Gluconokinase is the enzyme that phosphorylates gluconate using ATP. The site considered here took in several of its helices, the edge of a strand and nearby loops, and the binder was a 67-residue minibinder. All structures and binding outcomes below came from computer prediction, and none was measured in the lab.

Target sequence: MGVAGSGKSTVAEALRDQLGLTMAEGDDFHPKANIEKMSHGIPLTDSDRRPWLEVINRWMLGRNALGESTVVSSSALKRSYRDILRKDVPVFFIHLVGTQELIQKRLSERKGHFMPPALLPSQFADLQPLEPDEPGIEVCVEGSSEDMVRRSIAAVKAHAEREESPTSEATAEQADKSLESSETK

Starting binder: PLNENSPLNRFEFDRPGDPAVLTAIFDFVTGRYWLRRNDDEAVEVTFFQLKELMGPDANEFIDMLYG

Co-folded model of the target and the binder:
């Protein structure tokens, strides 16, 4: 998860390639109604996003039922979106975190990329950081994309190890290992 | 013709086997999509034409616009 330009697809591709996860791009799941809005340049509302996020959630459920672990790229900026995505699915969020200044600088260093002045600030205004009761971790985007990727993979592996070893978390739930996160070892 | 004074989102991308620099453009005033080849005059295109041309790069472009 994270704002545009944070590196979501880069991290998702690395998790797919290095951990053997089944990857999807979240934007590939938009229903026809949303695609029609986009084709006319019409902004999406929270009401438009709900059925989109529900399709992603059902896709993850279906892959898990086949024994597959997944990785999905999605901005997931609001808590309510994340709650839809994780419904009945063990999801671990990797929030790719950077300041607006850092992300704007990285976007401007990408030759020929330009966001209008209000676009990135509006995403930061929408962003609700991960709350303590949400399963996830923040990964700083500072440094090279290779560093960000390494930190993200390390976080996934550490999370997977914690789910397999509930003794260090004696207060951990019934430790139902069949409900582990979407990442695997 | 594209209004260069509009609030524009511009996204440069490359295609395999094409030496040109391509720019996907979205005009927030008109809600229309444009394609520019190098520094040539931008040509109006559909959202679907851009999505096909951009391939994997379309996901970042869509995320910038529609999050």
């Amino acid at each position: 998860m994270g704002v545009a330009g944070s590196g979501k697809s880069t991290v998702a591709e690395a998790l797919r390639d290095q951990l053997g996860l089944t990857m999807a791009e979240g934007d590939d799941f938009h229903p026809k109604a949303n695609i029609e809005k986009m084709s006319h340049g019409i902004p999406l509302t929270d009401s438009d996003r709900r059925p989109w996020l529900e399709v992603i959630n059902r896709w993850m459920l279906g892959r898990n039922a086949l024994g597959e672990s997944t990785v999905v790229s999605s901005s997931a900026l609001k808590r309510s979106y994340r709650d839809i995505l994780r419904k009945d699915v063990p999801v671990f969020f990797i929030h790719l975190v950077g300041t607006q200044e850092l992300i704007q600088k990285r976007l401007s260093e990408r030759k020929g990329h330009f966001m209008p002045p209000a676009l990135l600030p509006s995403q930061f205004a929408d962003l609700q950081p991960l709350e303590p009761d949400e399963p996830g971790i923040e990964v700083c985007v500072e440094g090279s994309s290779e560093d960000m990727v390494r930190r993200s993979i390390a976080a996934v592996k550490a999370h997977a190890e914690r789910e397999e070893s509930p003794t260090s978390e004696a207060t951990a739930e019934q430790a139902d290992k069949s409900l582990e996160s979407s990442e695997t070892k | 013709p594209l209004n260069e004074n509009s609030p524009l989102n511009r996204f440069e991308f490359d295609r395999p086997g094409d030496p040109a620099v391509l720019t996907a453009i979205f005009d927030f005033v008109t809600g229309r999509y444009w394609l520019r080849r190098n520094d040539d005059e931008a040509v109006e295109v559909t959202f679907f034409q851009l999505k096909e041309l951009m391939g994997p790069d379309a996901n970042e472009f869509i995320d910038m616009l529609y999050g």

At the start, the binder's first strand, Asn9 to Glu12, ran along the target loop spanning Lys111 to Pro116. Binder residues Tyr33, Phe47, Phe48 and Tyr66 gathered around the target helix bearing Ile35, Met38 and Ser39. The binder's second helix also formed salt bridges, from its Glu60 to the target's Arg110 and from its Asp63 to the target's Lys8. Each candidate was built on the best design so far and compared with it.

The first candidate, N59H, was predicted to boost binding. In the binder's second helix, Asn59 had rested against the target's Glu25. Histidine kept that contact and also reached the target's Asp27, forming a hydrogen bond. An imidazole ring extends further than asparagine's amide and can donate to a carboxylate, which probably suited this acidic patch. This became the best design so far.

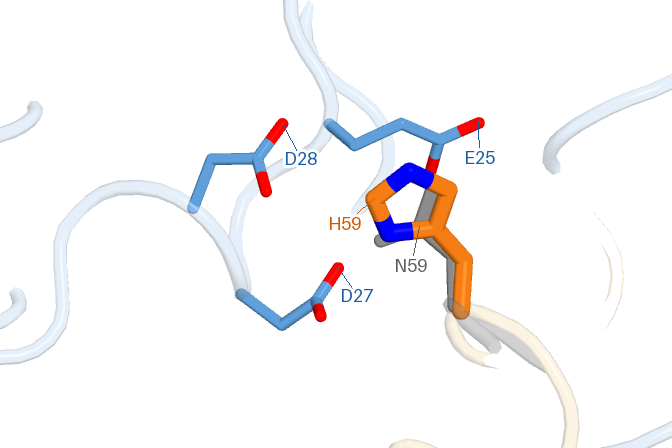
N59H beside target Glu25, Asp27 and Asp28, with the old side chain gray, the new one orange and target residues blue. Each close-up shows one of several predicted models, with close polar atoms joined by dashes; the text follows the consensus of the predictions, so the two can differ.

R10H, D57E and D63T together made a far poorer predicted binder, with no reliable placement on the target. Binder Arg10 had lain against the target's Phe114 and bonded to it backbone to backbone, while Asp57 had no steady partner. Threonine cannot reproduce Asp63's salt bridge to the target's Lys8, a plausible but unisolated cause.

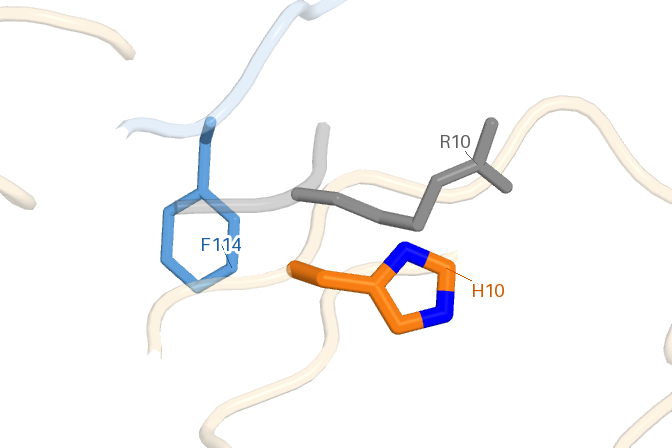
R10H shown with the target's Phe114.

Combining R10M, Y33G and F48N was predicted to be severely damaging, and the binder's position became uncertain. Besides altering Arg10, this removed the binder's Tyr33, which hydrogen-bonded to the backbone of target Met38, and its Phe48, which covered target Ile35 and Ser39. Losing both rings may have stripped too much nonpolar surface from beside that helix.

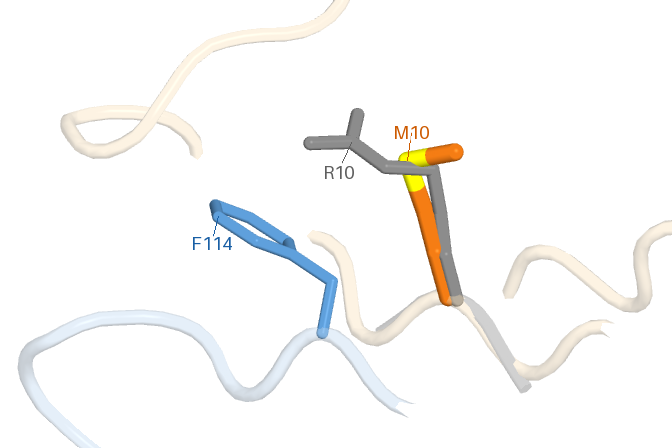
R10M next to Phe114 of the target.

With F11L, E12P and E60D, the modelled interaction got much weaker. Binder Phe11 and Glu12 had sat against the target's His113 and Gly112, but Leu11 and Pro12 only grazed the target. Asp60 still paired with target Arg110, yet the binder shifted, and despite new contacts elsewhere, its Arg10 lost hold of target Phe114. Proline lacks a backbone NH and fits strands poorly, so it may have upset the pairing with this loop.

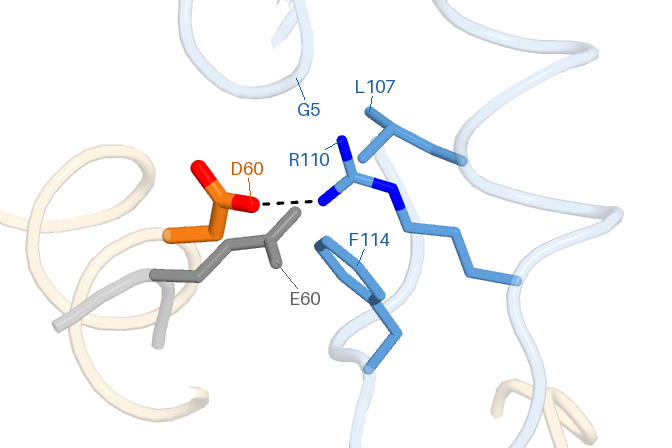
E60D among target residues Gly5, Leu107, Arg110 and Phe114.

P7V, F47P and Y66L were predicted to diminish binding sharply, leaving no trustworthy pose. Binder Pro7 had been peripheral, but Phe47 had contacted the target's Met38 and Ser39, and proline could have distorted the binder's first helix. Binder Tyr66 had nestled against target Met38 and Leu44, hydrogen-bonding to the Met38 backbone and, through its own backbone, to target Arg49. Leucine offers neither its ring nor its hydroxyl.

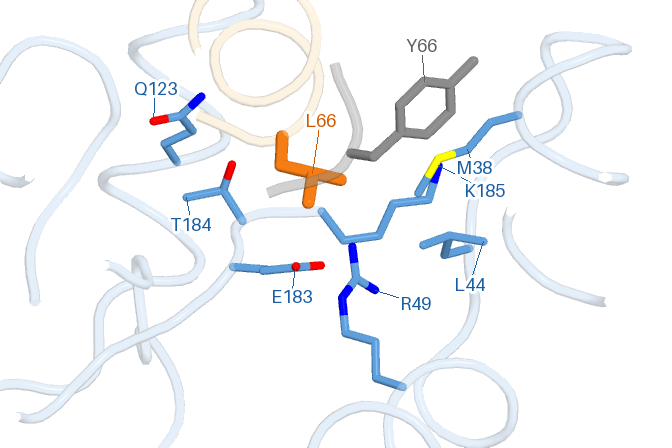
Y66L overlaid on the earlier design's pose, near target Met38, Leu44, Arg49 and Gln123.

The candidate carrying Y33H, E60D and Y66N was also a much poorer predicted binder and could not be placed with confidence. Both binder tyrosines that bonded to the backbone of target Met38 were gone. Histidine and asparagine can donate hydrogen bonds, but they probably fell short of a tyrosine's reach.

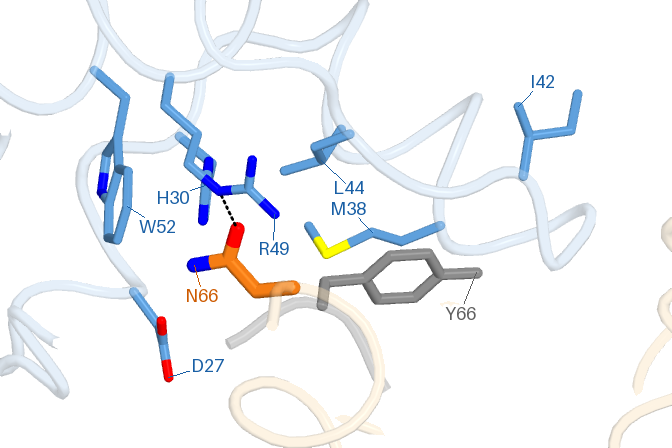
Y66N with target residues including Met38, Leu44, Arg49 and Trp52.

P7R, N9F and H59S made the modelled interaction weaker. Binder Arg7 found no steady partner, whereas Phe9 spread over the target's Phe114, Met115 and Pro116, of which Asn9 had met only the proline. Ser59 kept target Glu25 but lost Asp27, and the binder's Asp63 again lay near that like charge, as it had at the start. Binder Met64 also left target Met115. These losses may have outweighed the extra aromatic contact.

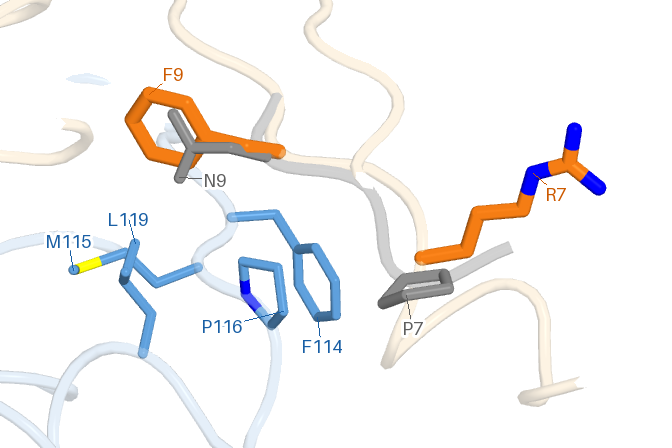
N9F and P7R by the target's Phe114, Met115, Pro116 and Leu119.

E12R, T46S and K51R gave a better predicted binder. Like the glutamate before it, binder Arg12 lay against target Gly112, and its backbone now hydrogen-bonded to target His113. Position 46 stayed clear of the target, and Arg51 merely brushed target Ile35, which Lys51 had not steadily reached. The contacts explained little, since Glu12 had made the same backbone bond in the starting design. All three substitutions were carried forward.

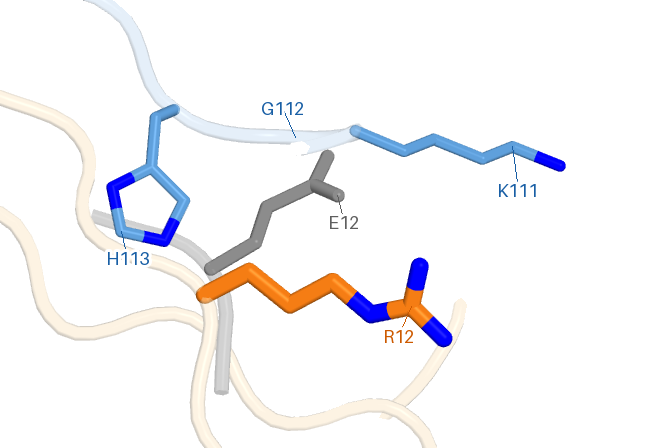
E12R alongside target Lys111, Gly112 and His113.

For N9Q, H59F and D63R, the prediction was a steep drop in binding, with no dependable pose. Phenylalanine could not supply His59's hydrogen bond to target Asp27, and arginine put a positive charge where Asp63 had paired with target Lys8. Either might have hurt, and the effect of lengthening binder Asn9 could not be separated from them.

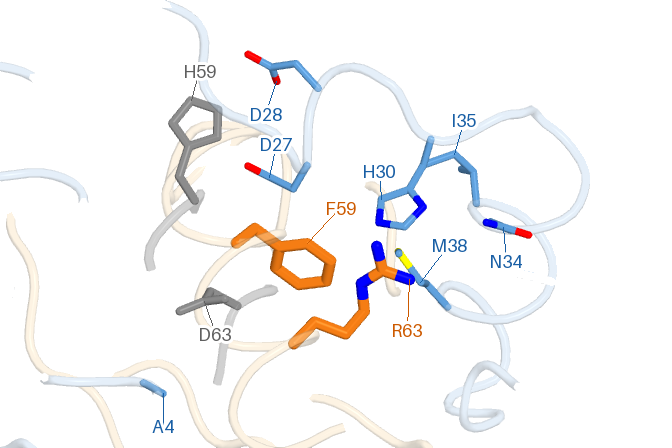
D63R and H59F superimposed on the earlier design's pose, near target Ala4, Asp27, Asp28 and Met38.

Y33L, M64R and Y66W were predicted to be highly damaging, and the binder had no settled position. Its Met64 had leaned on target Met115 and made a backbone hydrogen bond to target Gln123, so arginine brought charge to a greasy contact. Both tyrosine hydroxyls near target Met38 disappeared too, and tryptophan's bulk may have been hard to accommodate.

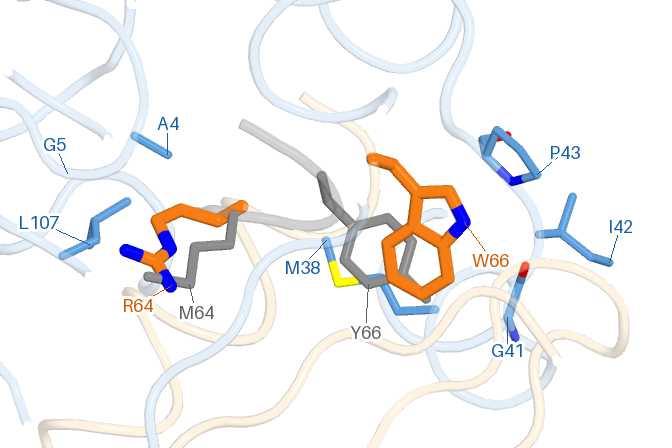
Y66W and M64R set on the earlier design's pose, with target Ala4, Met38, Pro43 and Leu107.

The modelled interaction became far weaker with F28V, H59Q and Y66F, and no convincing complex emerged. Binder Phe28 had covered target Pro116 and Leu119, a likely stretch for valine, and His59 had been bonded to target Asp27. Phe66 kept the ring but lacked the hydroxyl for the target's Met38 backbone. That hinted that the hydroxyl mattered, although the other substitutions could have been responsible.

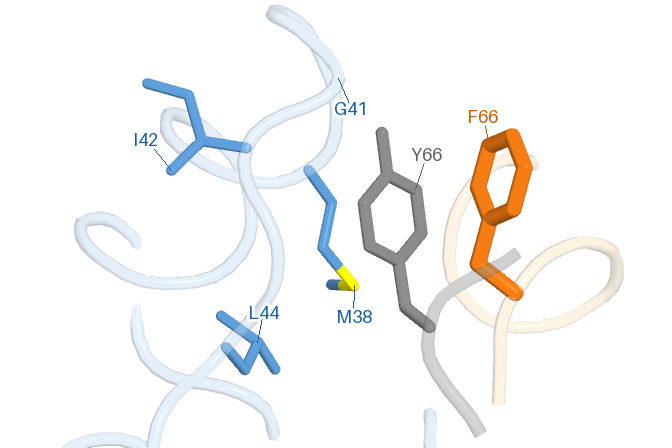
Y66F facing target Met38, Gly41, Ile42 and Leu44.

G31Q, Y33N and R51I produced a far poorer predicted binder whose pose was unresolved. Binder Gly31 had only skimmed target His40 and Gly41, and Arg51 had been similarly marginal. The clearest suspect was therefore the loss of Tyr33 and its bond to target Met38, though replacing glycine can also strain a fold.

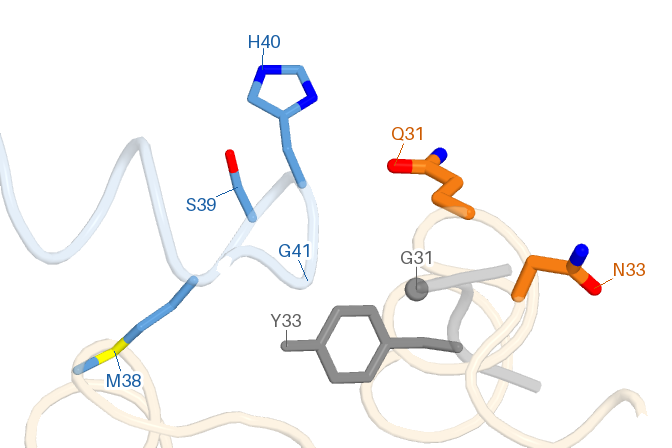
G31Q and Y33N mapped onto the earlier design's pose, beside target Met38, Ser39, His40 and Gly41.

R10Y, E60D and Y66K were predicted to diminish binding greatly, again without a credible placement. The substitutions altered the binder's contact with target Phe114 and shortened the acid that had reached target Arg110. They also replaced Tyr66 with a flexible, charged chain, probably a poor match for the target's nonpolar Met38 and Leu44.

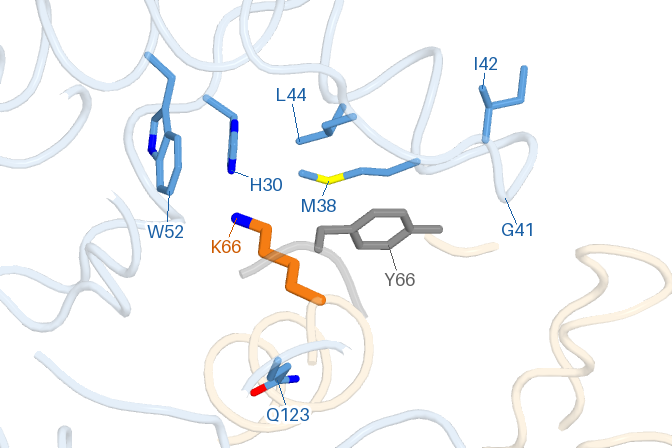
Y66K laid over the earlier design's pose, among target Met38, Ile42, Leu44 and Trp52.

Together, F11Y, H59F and D63G left the modelled interaction much weaker and the pose in doubt. Adding a hydroxyl to binder Phe11, beside target His113, was chemically modest. The other substitutions removed the groups that bonded to target Asp27 and Lys8, and glycine may also have loosened the binder's second helix.

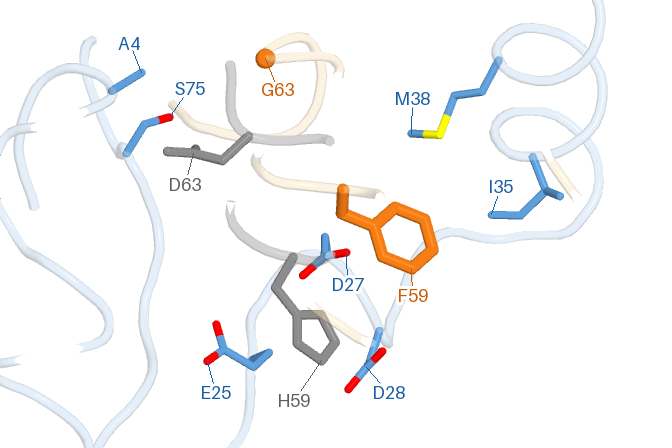
H59F and D63G placed on the earlier design's pose, near target Ala4, Glu25, Asp27 and Ser75.

N9L, V21T and G31K were predicted to be advantageous. Where binder Asn9 had touched target Pro116, Leu9 settled against target Met115 and Leu119, a natural setting for a hydrophobic side chain. Lys31 made fuller contact with target Gly41 than glycine had, and position 21 remained outside the interface. Binder Glu60 traded target Arg110 for a salt bridge to Lys111 and a hydrogen bond to His113, while binder Asp63 gained target Ala4. No substitution could be credited alone, and this became the best design so far.

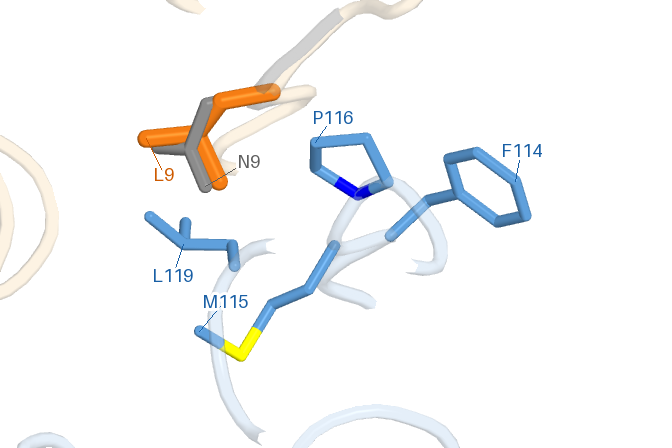
N9L against target Phe114, Met115, Pro116 and Leu119.

F48Y was predicted to be tolerated, leaving binding about the same. Binder Tyr48 preserved the ring's contacts with target Ile35 and Ser39 and added a hydrogen bond to target Glu36. That bond may have done little more than replace bonds to water. Phe48 was retained.

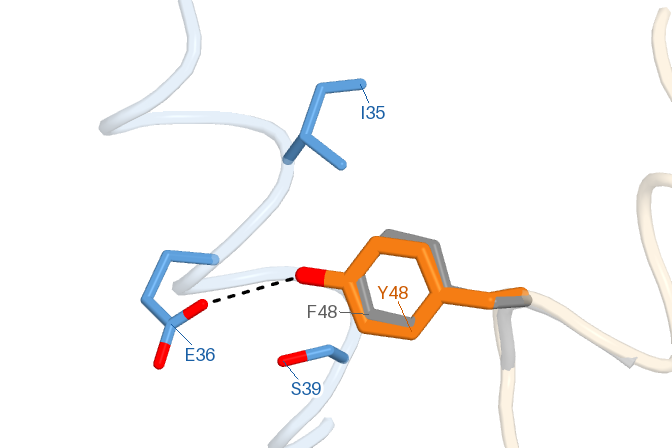
F48Y with the target's Ile35, Glu36 and Ser39.

L9F, Y33R and F47Y amounted to a much poorer predicted binder. Binder Phe9 kept target Met115 but exchanged Leu119 for Pro116. Arg33 bonded to the backbone of target Ser39 instead of Met38, while Tyr47 kept phenylalanine's contacts. Binder Glu60 returned to target Arg110, giving up Lys111 and His113, and binder Arg12 lost its bond to His113. A looser grip on that loop may have contributed.

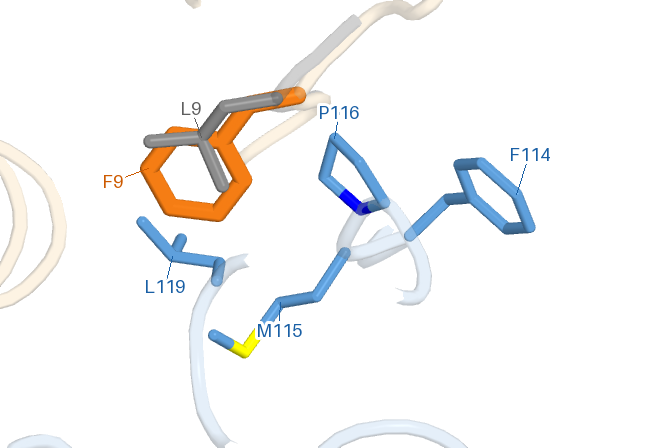
L9F near target residues Phe114, Met115, Pro116 and Leu119.

L9I, K31F and F48W were predicted to diminish binding heavily. Binder Ile9 kept target Leu119 but swapped Met115 for Pro116, whereas Phe31 and Trp48 met the same target residues as their predecessors. Once more, binder Glu60 reverted to target Arg110 and Arg12 lost its bond to target His113. Leucine's shape may have been what bridged Met115 and Leu119, though the larger rings could also have interfered.

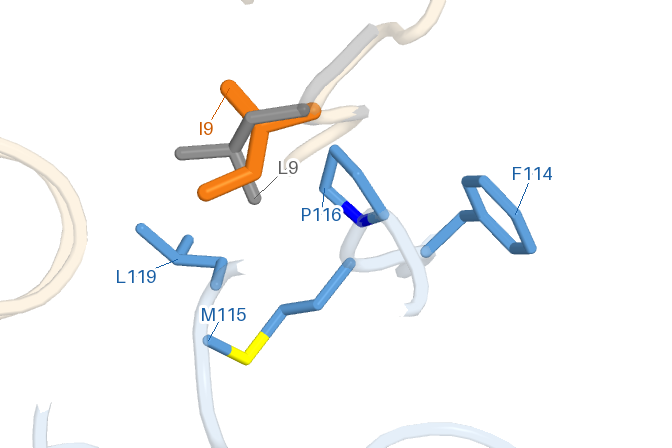
L9I in the vicinity of target Phe114, Met115, Pro116 and Leu119.

The best design overall carried N9L, E12R, V21T, G31K, T46S, K51R and N59H. It was a far better predicted binder than the start, with a confidently modelled interface.

Final binder: PLNENSPLLRFRFDRPGDPATLTAIFDFVTKRYWLRRNDDEAVEVSFFQLRELMGPDAHEFIDMLYG

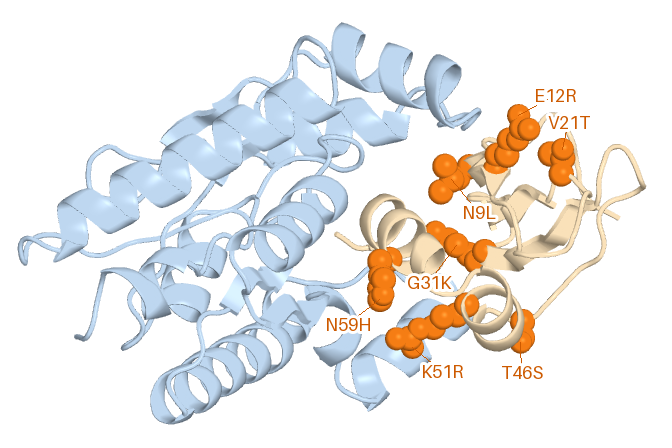
The whole final complex, with the target pale blue, the binder pale orange and side chains that differ from the start as orange spheres.

For this target, the predictions favor aromatic cover around its Met38 helix: tyrosines at binder positions 33 and 66 to bond to the Met38 backbone, phenylalanine at 47, and phenylalanine or tyrosine at 48. Along the target's Lys111 to Pro116 loop, they favor an intact strand through binder Arg10, Phe11 and Arg12, with Leu9, Phe28 and Met64 covering the nonpolar patch of target Met115, Pro116 and Leu119.

On the binder's second helix, they favor histidine at 59 for target Asp27, the only predicted gain traced to a single substitution, along with Glu60 for target Lys111 and His113 and Asp63 for target Lys8. They argue against prolines in the contacting strand or helix, replacing either key tyrosine, and removing the charge at 63, although these warnings all rest on combined substitutions. Extra bulk or an added hydrogen bond did not guarantee stronger predicted binding.